Scientist: The target is acylphosphatase: MSKLRAHMIVSGVVQGVGFRYTTQVKAKELGITGWVKNLPDGTVEIEAEAETIKLYRFIDLIKAGPRKFIQVDHVDLKTFEDLKGYDSFEIIH

The starting binder is an antibody Fv: VH: EVQLVQSGAEVKKPGASVKVSCKASGYTFTDFTMYWVRQAPGQGLEWIGEIPILLSVKNFNEKFKSRATLTVDTSTSTAYLELSSLRSEDTAVYYCARLLARSYWGQGTLVTVSS VL: DIQMTQSPSSLSASVGDRVTITCKASQNVGTWLAWFQQKPGKAPKGLIYSADNLESGVPSRFSGSGSGTDFTLTISSLQPEDFATYYCQQYYSAPLTFGQGTKVEIK

Modelled complex:
Amino acid sequence: MSKLRAHMIVSGVVQGVGFRYTTQVKAKELGITGWVKNLPDGTVEIEAEAETIKLYRFIDLIKAGPRKFIQVDHVDLKTFEDLKGYDSFEIIH
Amino acid sequence: EVQLVQSGAEVKKPGASVKVSCKASGYTFTDFTMYWVRQAPGQGLEWIGEIPILLSVKNFNEKFKSRATLTVDTSTSTAYLELSSLRSEDTAVYYCARLLARSYWGQGTLVTVSS
Amino acid sequence: DIQMTQSPSSLSASVGDRVTITCKASQNVGTWLAWFQQKPGKAPKGLIYSADNLESGVPSRFSGSGSGTDFTLTISSLQPEDFATYYCQQYYSAPLTFGQGTKVEIK
């Protein structure tokens, strides 16, 4: 199964609600590598690399909201075949 | 309102093929993976496979890989499962589903395989 | 393959009872576990995702807990509409697998 890189901008009630921590935990459980960070406009930016099926499992969870009190209104998703080669999943600032 | 509406019941003979359709509405069809699950009479649930809608990549339960085909038509927001070389043990209700978080299931399609 | 084993296979309980169903995975699945409810002749309905997150529209009497290999679905005060079969499902790795089901009968 080939790998992809996903780039996501996540809108909603997604800052100050544990979204970045929850995202990191879920990513590490599935072996997703990349990063997550808050943006000044209140959105969250994610980069994620994995085998395609696991990546879309992760993306589906992000789109639906990874915890019941985190409200995700929209995900602007782009996928890329060029990999950055991340080796962990980190919260960055 | 999210809905997954499946095609009607089918009666097939051993060796035939069946193609079950699943029309999605109420959400952006291409945003989520479509899953296929079956349930034989009186039995539990069995995963058949999954297809992320925008990809040509599919993931199958190895048990079905040689006989199952998953396709989509994004212009009609419809997913399809085709199962070939049917046997009597393939008699089951076949479901399409959007799973993981906000899950939704089709109403099911009974496929009966008998001689 | 990851086997999912539910306990008990069936139970009978009264309205208002606290009901606990367990699910054991043969391998660590983290929190990539869901619970479904199914009534006779109907499609399954999602209850819990990611082990402990209640799906939208599901009554708050349902809750999930656990991680790794041991998971629990709890119904805090059983209602007449909760008569159903309950399934756990791991979605950590393929093949995605379901528990064998737990039938809850209202006494």
């Amino acid at each position: 199964m080939s790998k992809l890189r996903a780039h996501m901008i996540v809108s909603g009630v997604v800052q100050g609600v544990g979204f970045r921590y929850t995202t990191q935990v879920k990513a590490k459980e599935l072996g997703i590598t990349g990063w997550v960070k808050n943006l000044p406009d209140g959105t969250v930016e994610i980069e994620a690399e994995a085998e395609t099926i696991k990546l879309y499992r992760f993306i589906d969870l992000i789109k639906a909201g990874p915890r019941k009190f985190i409200q995700v209104d929209h995900v602007d998703l782009k996928t890329f075949e060029d990999l950055k080669g991340y080796d962990s999943f980190e919260i960055i600032h | 309102e999210v809905q997954l509406v499946q095609s009607g019941a089918e009666v097939k003979k051993p060796g035939a093929s069946v193609k079950v359709s699943c029309k999605a509405s109420g959400y952006t069809f291409t945003d989520f993976t479509m899953y296929w699950v079956r349930q034989a009479p009186g039995q539990g649930l069995e995963w058949i496979g999954e297809i992320p809608i925008l990809l040509s990549v599919k993931n199958f339960n190895e048990k079905f890989k040689s006989r199952a085909t998953l396709t989509v038509d994004t212009s009609t927001s419809t997913a399809y499962l085709e199962l070939s070389s049917l046997r009597s043990e393939d008699t089951a209700v076949y479901y399409c589903a959007r799973l993981l978080a906000r899950s939704y299931w089709g109403q099911g399609t009974l496929v009966t395989v008998s001689s | 393959d990851i086997q999912m084993t539910q306990s008990p296979s069936s139970l009978s309980a009264s309205v208002g009872d606290r009901v606990t169903i367990t699910c054991k995975a043969s391998q660590n699945v983290g929190t990539w576990l869901a619970w479904f409810q199914q009534k006779p002749g109907k499609a399954p309905k999602g209850l819990i995702y990611s082990a402990d997150n209640l799906e939208s529209g599901v009554p708050s009497r349902f809750s999930g807990s656990g991680s790794g290999t041991d998971f629990t679905l709890t119904i805090s005060s059983l209602q007449p509409e909760d008569f159903a079969t309950y399934y756990c499902q791991q979605y950590y790795s393929a093949p995605l697998t379901f528990g064998q089901g737990t039938k809850v009968e209202i006494k």

Where does it sit?

Colleague: Mainly on the target's helices. The heavy chain (HC) meets Ile53, Tyr56, Arg57, Asp60 and Lys63, while the light chain (LC) covers Lys26, Glu29, Leu30 and the loop from Gly65 to Lys68. Binder residues carry HC or LC, unlabelled ones are the target's, and numbering runs sequentially along each chain. The structures and the changes in binding are all computed predictions, not measurements.

Scientist: What do LC Y49K and LC N53D do?

Colleague: The mutant ties with the parent sequence, which stays. LC Lys49 gives up the tyrosine's contacts with Leu61 and Gly65. LC Asp53 keeps a hydrogen bond to the Lys68 backbone, and LC Asp52 gains a salt bridge to Arg67, so gains may offset losses.

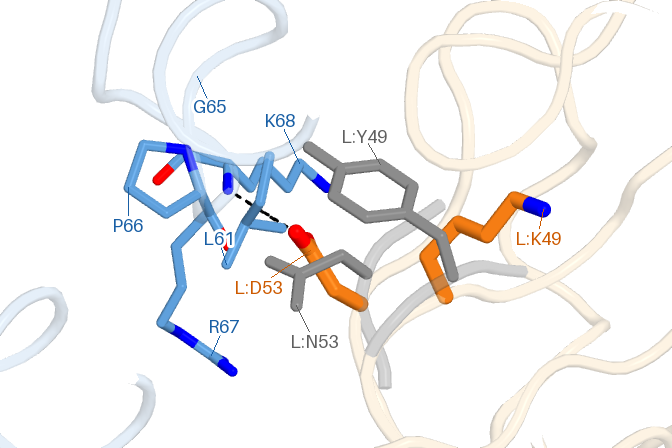
LC Y49K and LC N53D near Leu61 and Gly65 to Lys68, with old side chains gray, new ones orange and target residues blue. These views use one predicted model apiece and draw its polar contacts as dashes; the text follows the consensus of the predictions, so the two can differ.

Scientist: And HC E50Y with HC A101T?

Colleague: That mutant is far inferior by the score. In CDR-H2, HC Glu50 pairs with Arg57, whereas the uncharged tyrosine rests on Ile53. HC Thr101 reaches Lys63 and Ala64, but the CDR-H1 hold on Asp60 and Lys63 loosens. Losing charge pairs probably matters.

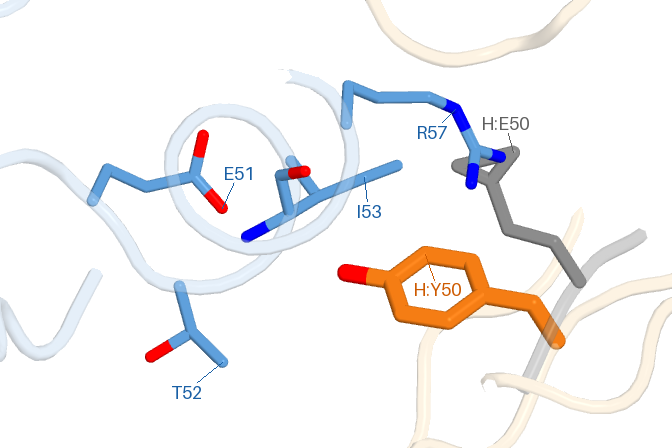
HC E50Y near Thr52, Ile53 and Arg57.

Scientist: What about HC L100F with LC W32F?

Colleague: It is inferior by the score. HC Leu100 lies against Arg57, but phenylalanine only grazes Ala64. LC Phe32 lacks the tryptophan's ring NH, losing the hydrogen bond to Glu29, and no longer reaches Leu61. Either could be responsible.

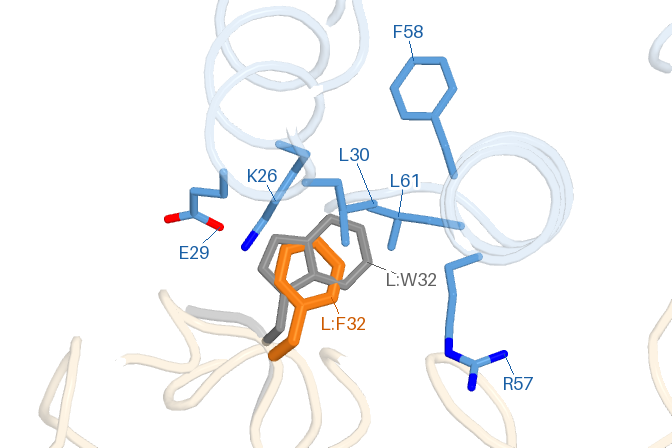
LC W32F near Lys26, Glu29, Leu30 and Leu61.

Scientist: How do HC L55V and LC T31K fare?

Colleague: By the score, they are inferior. HC Val55 still touches Thr52 and Tyr56. The likelier cause is LC Lys31, which forfeits the threonine's hydrogen bonds to Lys26 and Glu29 and brings a positive charge close to Arg67.

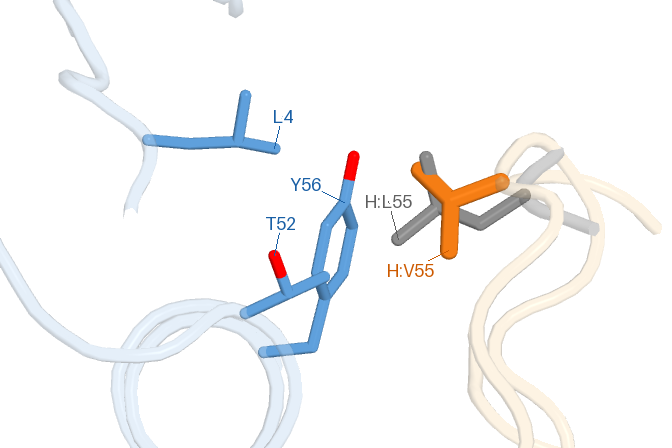
HC L55V near Leu4, Thr52 and Tyr56.

Scientist: Suppose we make LC S50P and LC Y92D.

Colleague: The result is far inferior by the score. Proline cannot supply the hydrogen bond from LC Ser50 to Lys26, and LC Asp92 abandons the tyrosine's packing on Leu30, with only glancing contact at Lys54 and Arg57. Neighbouring backbone hydrogen bonds go too.

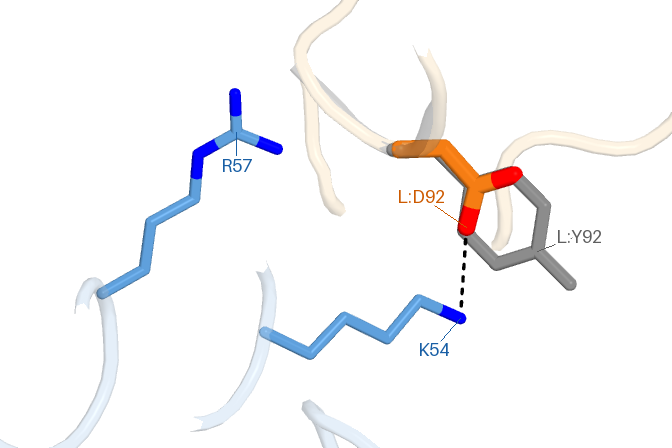
LC Y92D near Lys54 and Arg57, with the old binder laid onto the new pose.

Scientist: And HC Y35H with LC S50Y?

Colleague: This pair is inferior by the score. HC Tyr35 has only marginal contact, and histidine has nothing steady. LC Tyr50 trades the serine's hydrogen bond for packing on Lys26 and Leu61. Together with the proline mutant, this suggests the position suits a small polar residue.

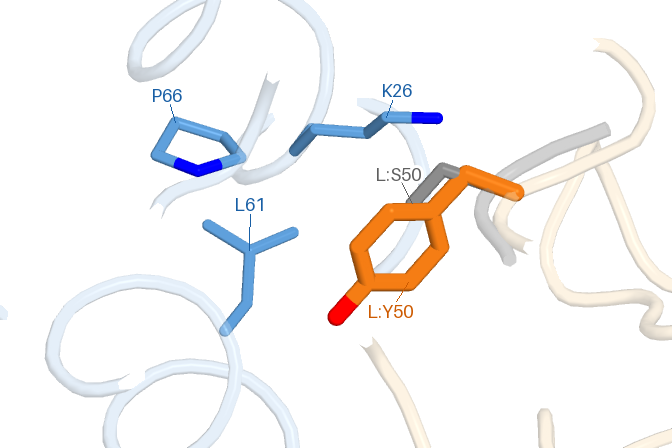
LC S50Y near Lys26, Leu61 and Pro66.

Scientist: What happens with HC K58R and LC Y92F?

Colleague: The mutant is superior by the score and becomes the parent sequence. HC Lys58 brushes Met1, while arginine makes no lasting contact. LC Phe92 keeps the packing on Leu30, so the hydroxyl seems dispensable. HC Phe32 picks up Ala64, and LC Tyr49 moves from Leu61 and Gly65 to Arg67. These contacts don't clearly explain the gain.

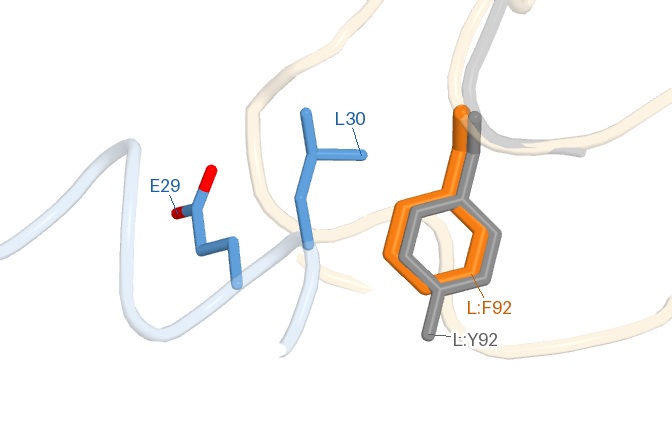
LC Y92F near Glu29 and Leu30.

Scientist: What about HC P52A with HC L55F?

Colleague: By the score it is superior, so both mutations join the parent sequence. Where HC Leu55 touches just Tyr56, phenylalanine also reaches Ile59 and the strand residues Leu4 and Thr79. HC Ala52 lets go of Ile53 but keeps Tyr56, which gains contacts with HC Glu50 and HC Val57. Covering this largely hydrophobic patch plausibly helps, though neither mutation is seen alone.

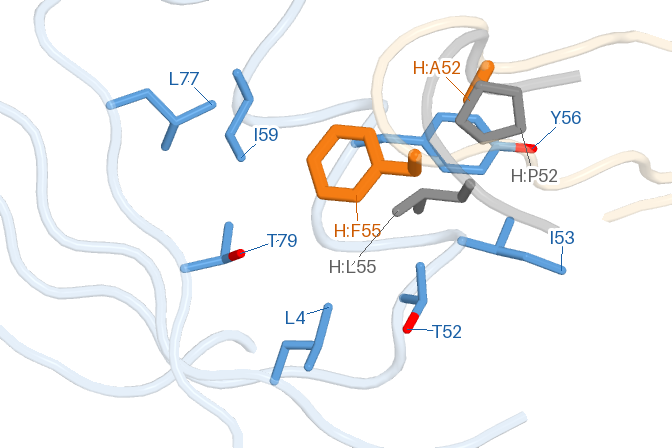
HC L55F and HC P52A near Leu4, Ile53, Tyr56, Ile59 and Thr79.

Scientist: And HC A52Y with LC Y91D?

Colleague: The score is about level, so the parent sequence stands. HC Tyr52 keeps Tyr56 and adds a hydrogen bond to Arg57, but HC Glu50 loses Tyr56 and HC Thr33 loses its backbone bond to Asp60. LC Asp91, like the tyrosine, hardly reaches Arg57.

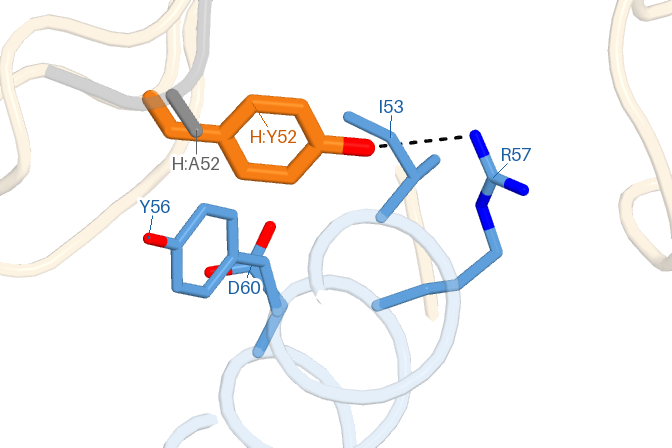
HC A52Y near Tyr56, Arg57 and Asp60.

Scientist: How about HC F29I and HC V57L?

Colleague: They are inferior by the score. Neither residue at HC position 29 holds the target, so any effect there is presumably indirect. HC Leu57 keeps Tyr56 but swaps Met1 for Thr52, and the salt bridge from HC Asp31 to Lys63 disappears.

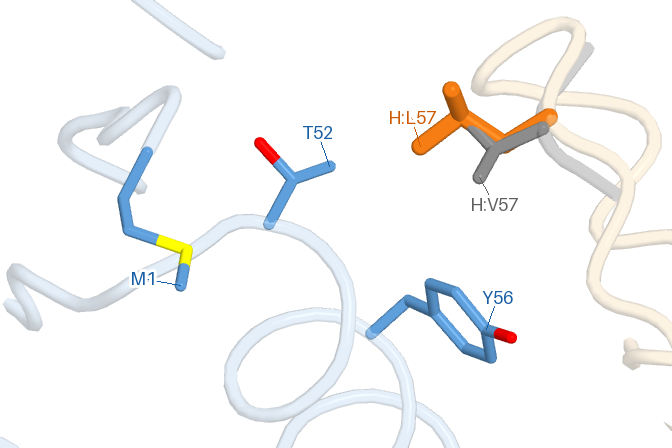
HC V57L near Met1, Thr52 and Tyr56.

Scientist: What if HC V57L comes with LC N53D?

Colleague: That mutant is also inferior by the score. LC Asp53 adds a salt bridge to the asparagine's packing on Arg67, but HC Leu57 leaves both Met1 and Tyr56 for Thr52. The leucine, shared with the previous mutant, is the likely liability.

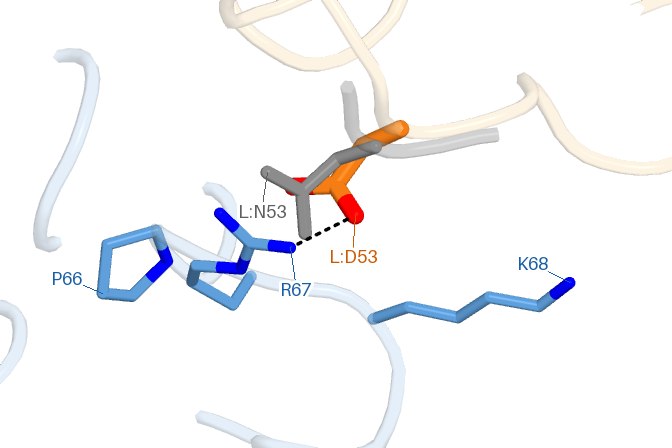
LC N53D near Pro66, Arg67 and Lys68.

Scientist: And LC N53D with HC S56D?

Colleague: It scores much like the parent sequence and is set aside. HC position 56 has no stable target contact as serine or aspartate. The Arg67 salt bridge forms again without evident benefit, perhaps because water competes for these charges.

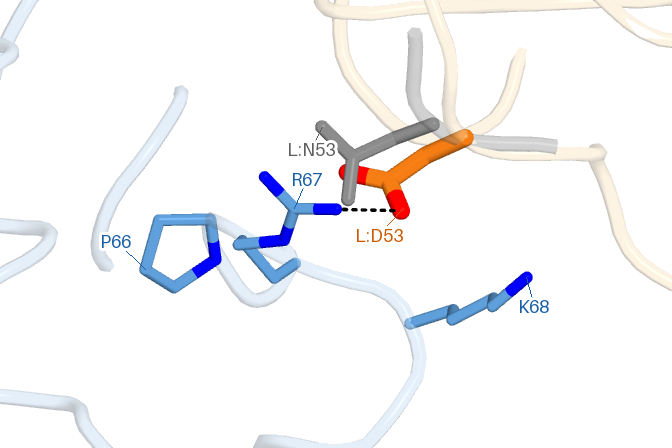
LC N53D beside the loop of Pro66, Arg67 and Lys68.

Scientist: What about HC L54E with LC N53D?

Colleague: The score is essentially unchanged, and neither is kept. HC Leu54 skims Lys63 and Leu77, whereas glutamate pairs with Lys63. LC Asp53 again pairs with Arg67. Extra salt bridges need not raise predicted affinity.

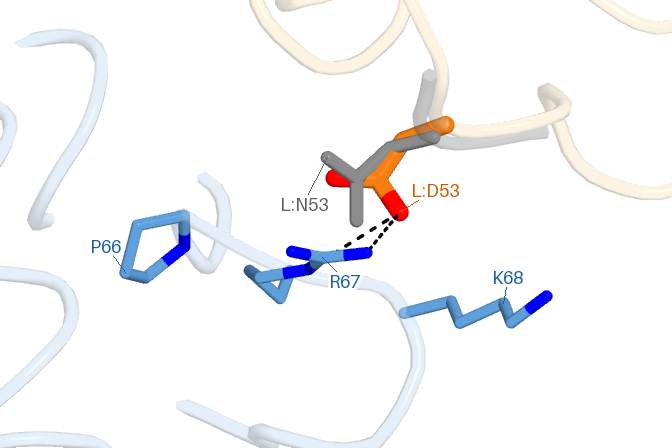
LC N53D with Pro66, Arg67 and Lys68.

Scientist: How do HC E50T and LC Y49F compare?

Colleague: They are far inferior by the score. HC Thr50 keeps a hydrogen bond to Tyr56 but loses the Arg57 salt bridge. LC Phe49, lacking a hydroxyl, drops the bond to the Lys68 backbone and shifts from Arg67 to Leu61 and Pro66. As with the other mutant lacking HC Glu50, CDR-H1 loses contacts with Asp60 and Lys63, suggesting the glutamate anchors the heavy chain.

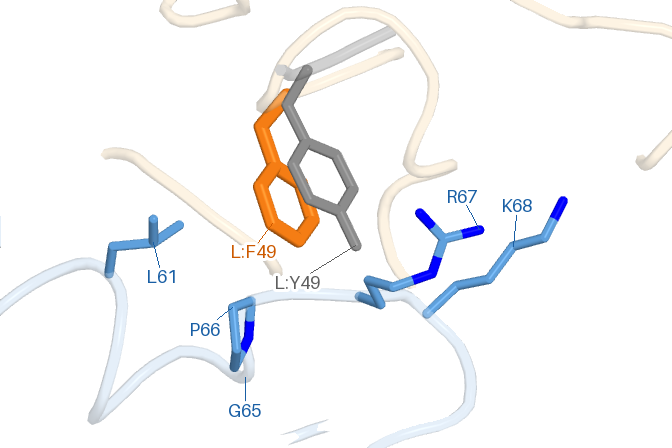
LC Y49F near Leu61, Pro66, Arg67 and Lys68.

Scientist: And HC T33V with HC L100W?

Colleague: The score is roughly even, leaving the parent sequence in place. HC Val33 keeps Tyr56 but loses the threonine's hydrogen bonds to Asp60. HC Trp100 stays on Arg57 and gains a backbone hydrogen bond with Asp60. The pose shifts, and new packing on Thr52 and Ile53 may compensate for HC Asp31 releasing Lys63.

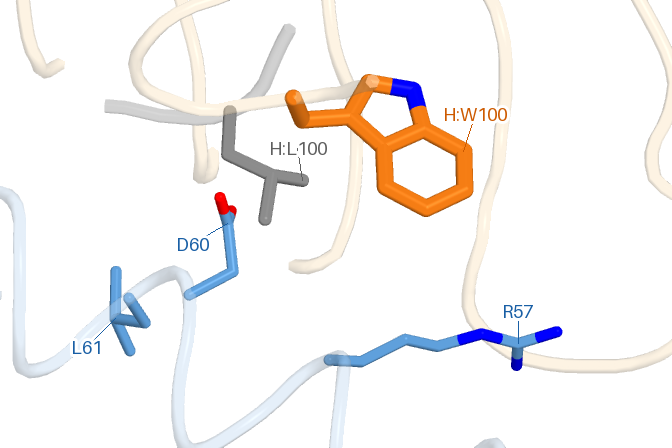
HC L100W near Arg57, Asp60 and Leu61.

Scientist: Which design comes out best overall?

Colleague: The one with HC P52A, HC L55F, HC K58R and LC Y92F. It is superior to the start by the score, with a confidently predicted interface: VH: EVQLVQSGAEVKKPGASVKVSCKASGYTFTDFTMYWVRQAPGQGLEWIGEIAILFSVRNFNEKFKSRATLTVDTSTSTAYLELSSLRSEDTAVYYCARLLARSYWGQGTLVTVSS VL: DIQMTQSPSSLSASVGDRVTITCKASQNVGTWLAWFQQKPGKAPKGLIYSADNLESGVPSRFSGSGSGTDFTLTISSLQPEDFATYYCQQYFSAPLTFGQGTKVEIK

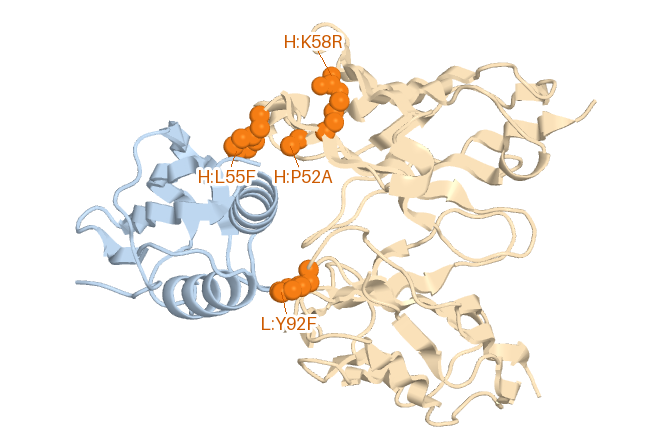
The whole final complex, with the target pale blue, the binder pale orange and side chains that differ from the start as orange spheres.

Scientist: So what does this target want from a binder?

Colleague: The predictions favor an acid at HC 50 facing Arg57, an aromatic at HC 55 over Leu4, Tyr56, Ile59 and Thr79, and valine at HC 57. HC Asp31, HC Phe32 and HC Thr33 hold Asp60 and Lys63, although a shifted pose can compensate. Around Lys26, Glu29 and Leu30, the predictions favor small hydroxyl side chains at LC 31 and LC 50, tryptophan at LC 32 and phenylalanine at LC 92.

They argue against removing HC Glu50, lengthening HC Val57, placing lysine at LC 31, or putting acid in place of the ring on Leu30, while added charge pairs with Lys63 or Arg67 bring no clear gain. Because the mutations come in pairs, each single-position preference remains an inference.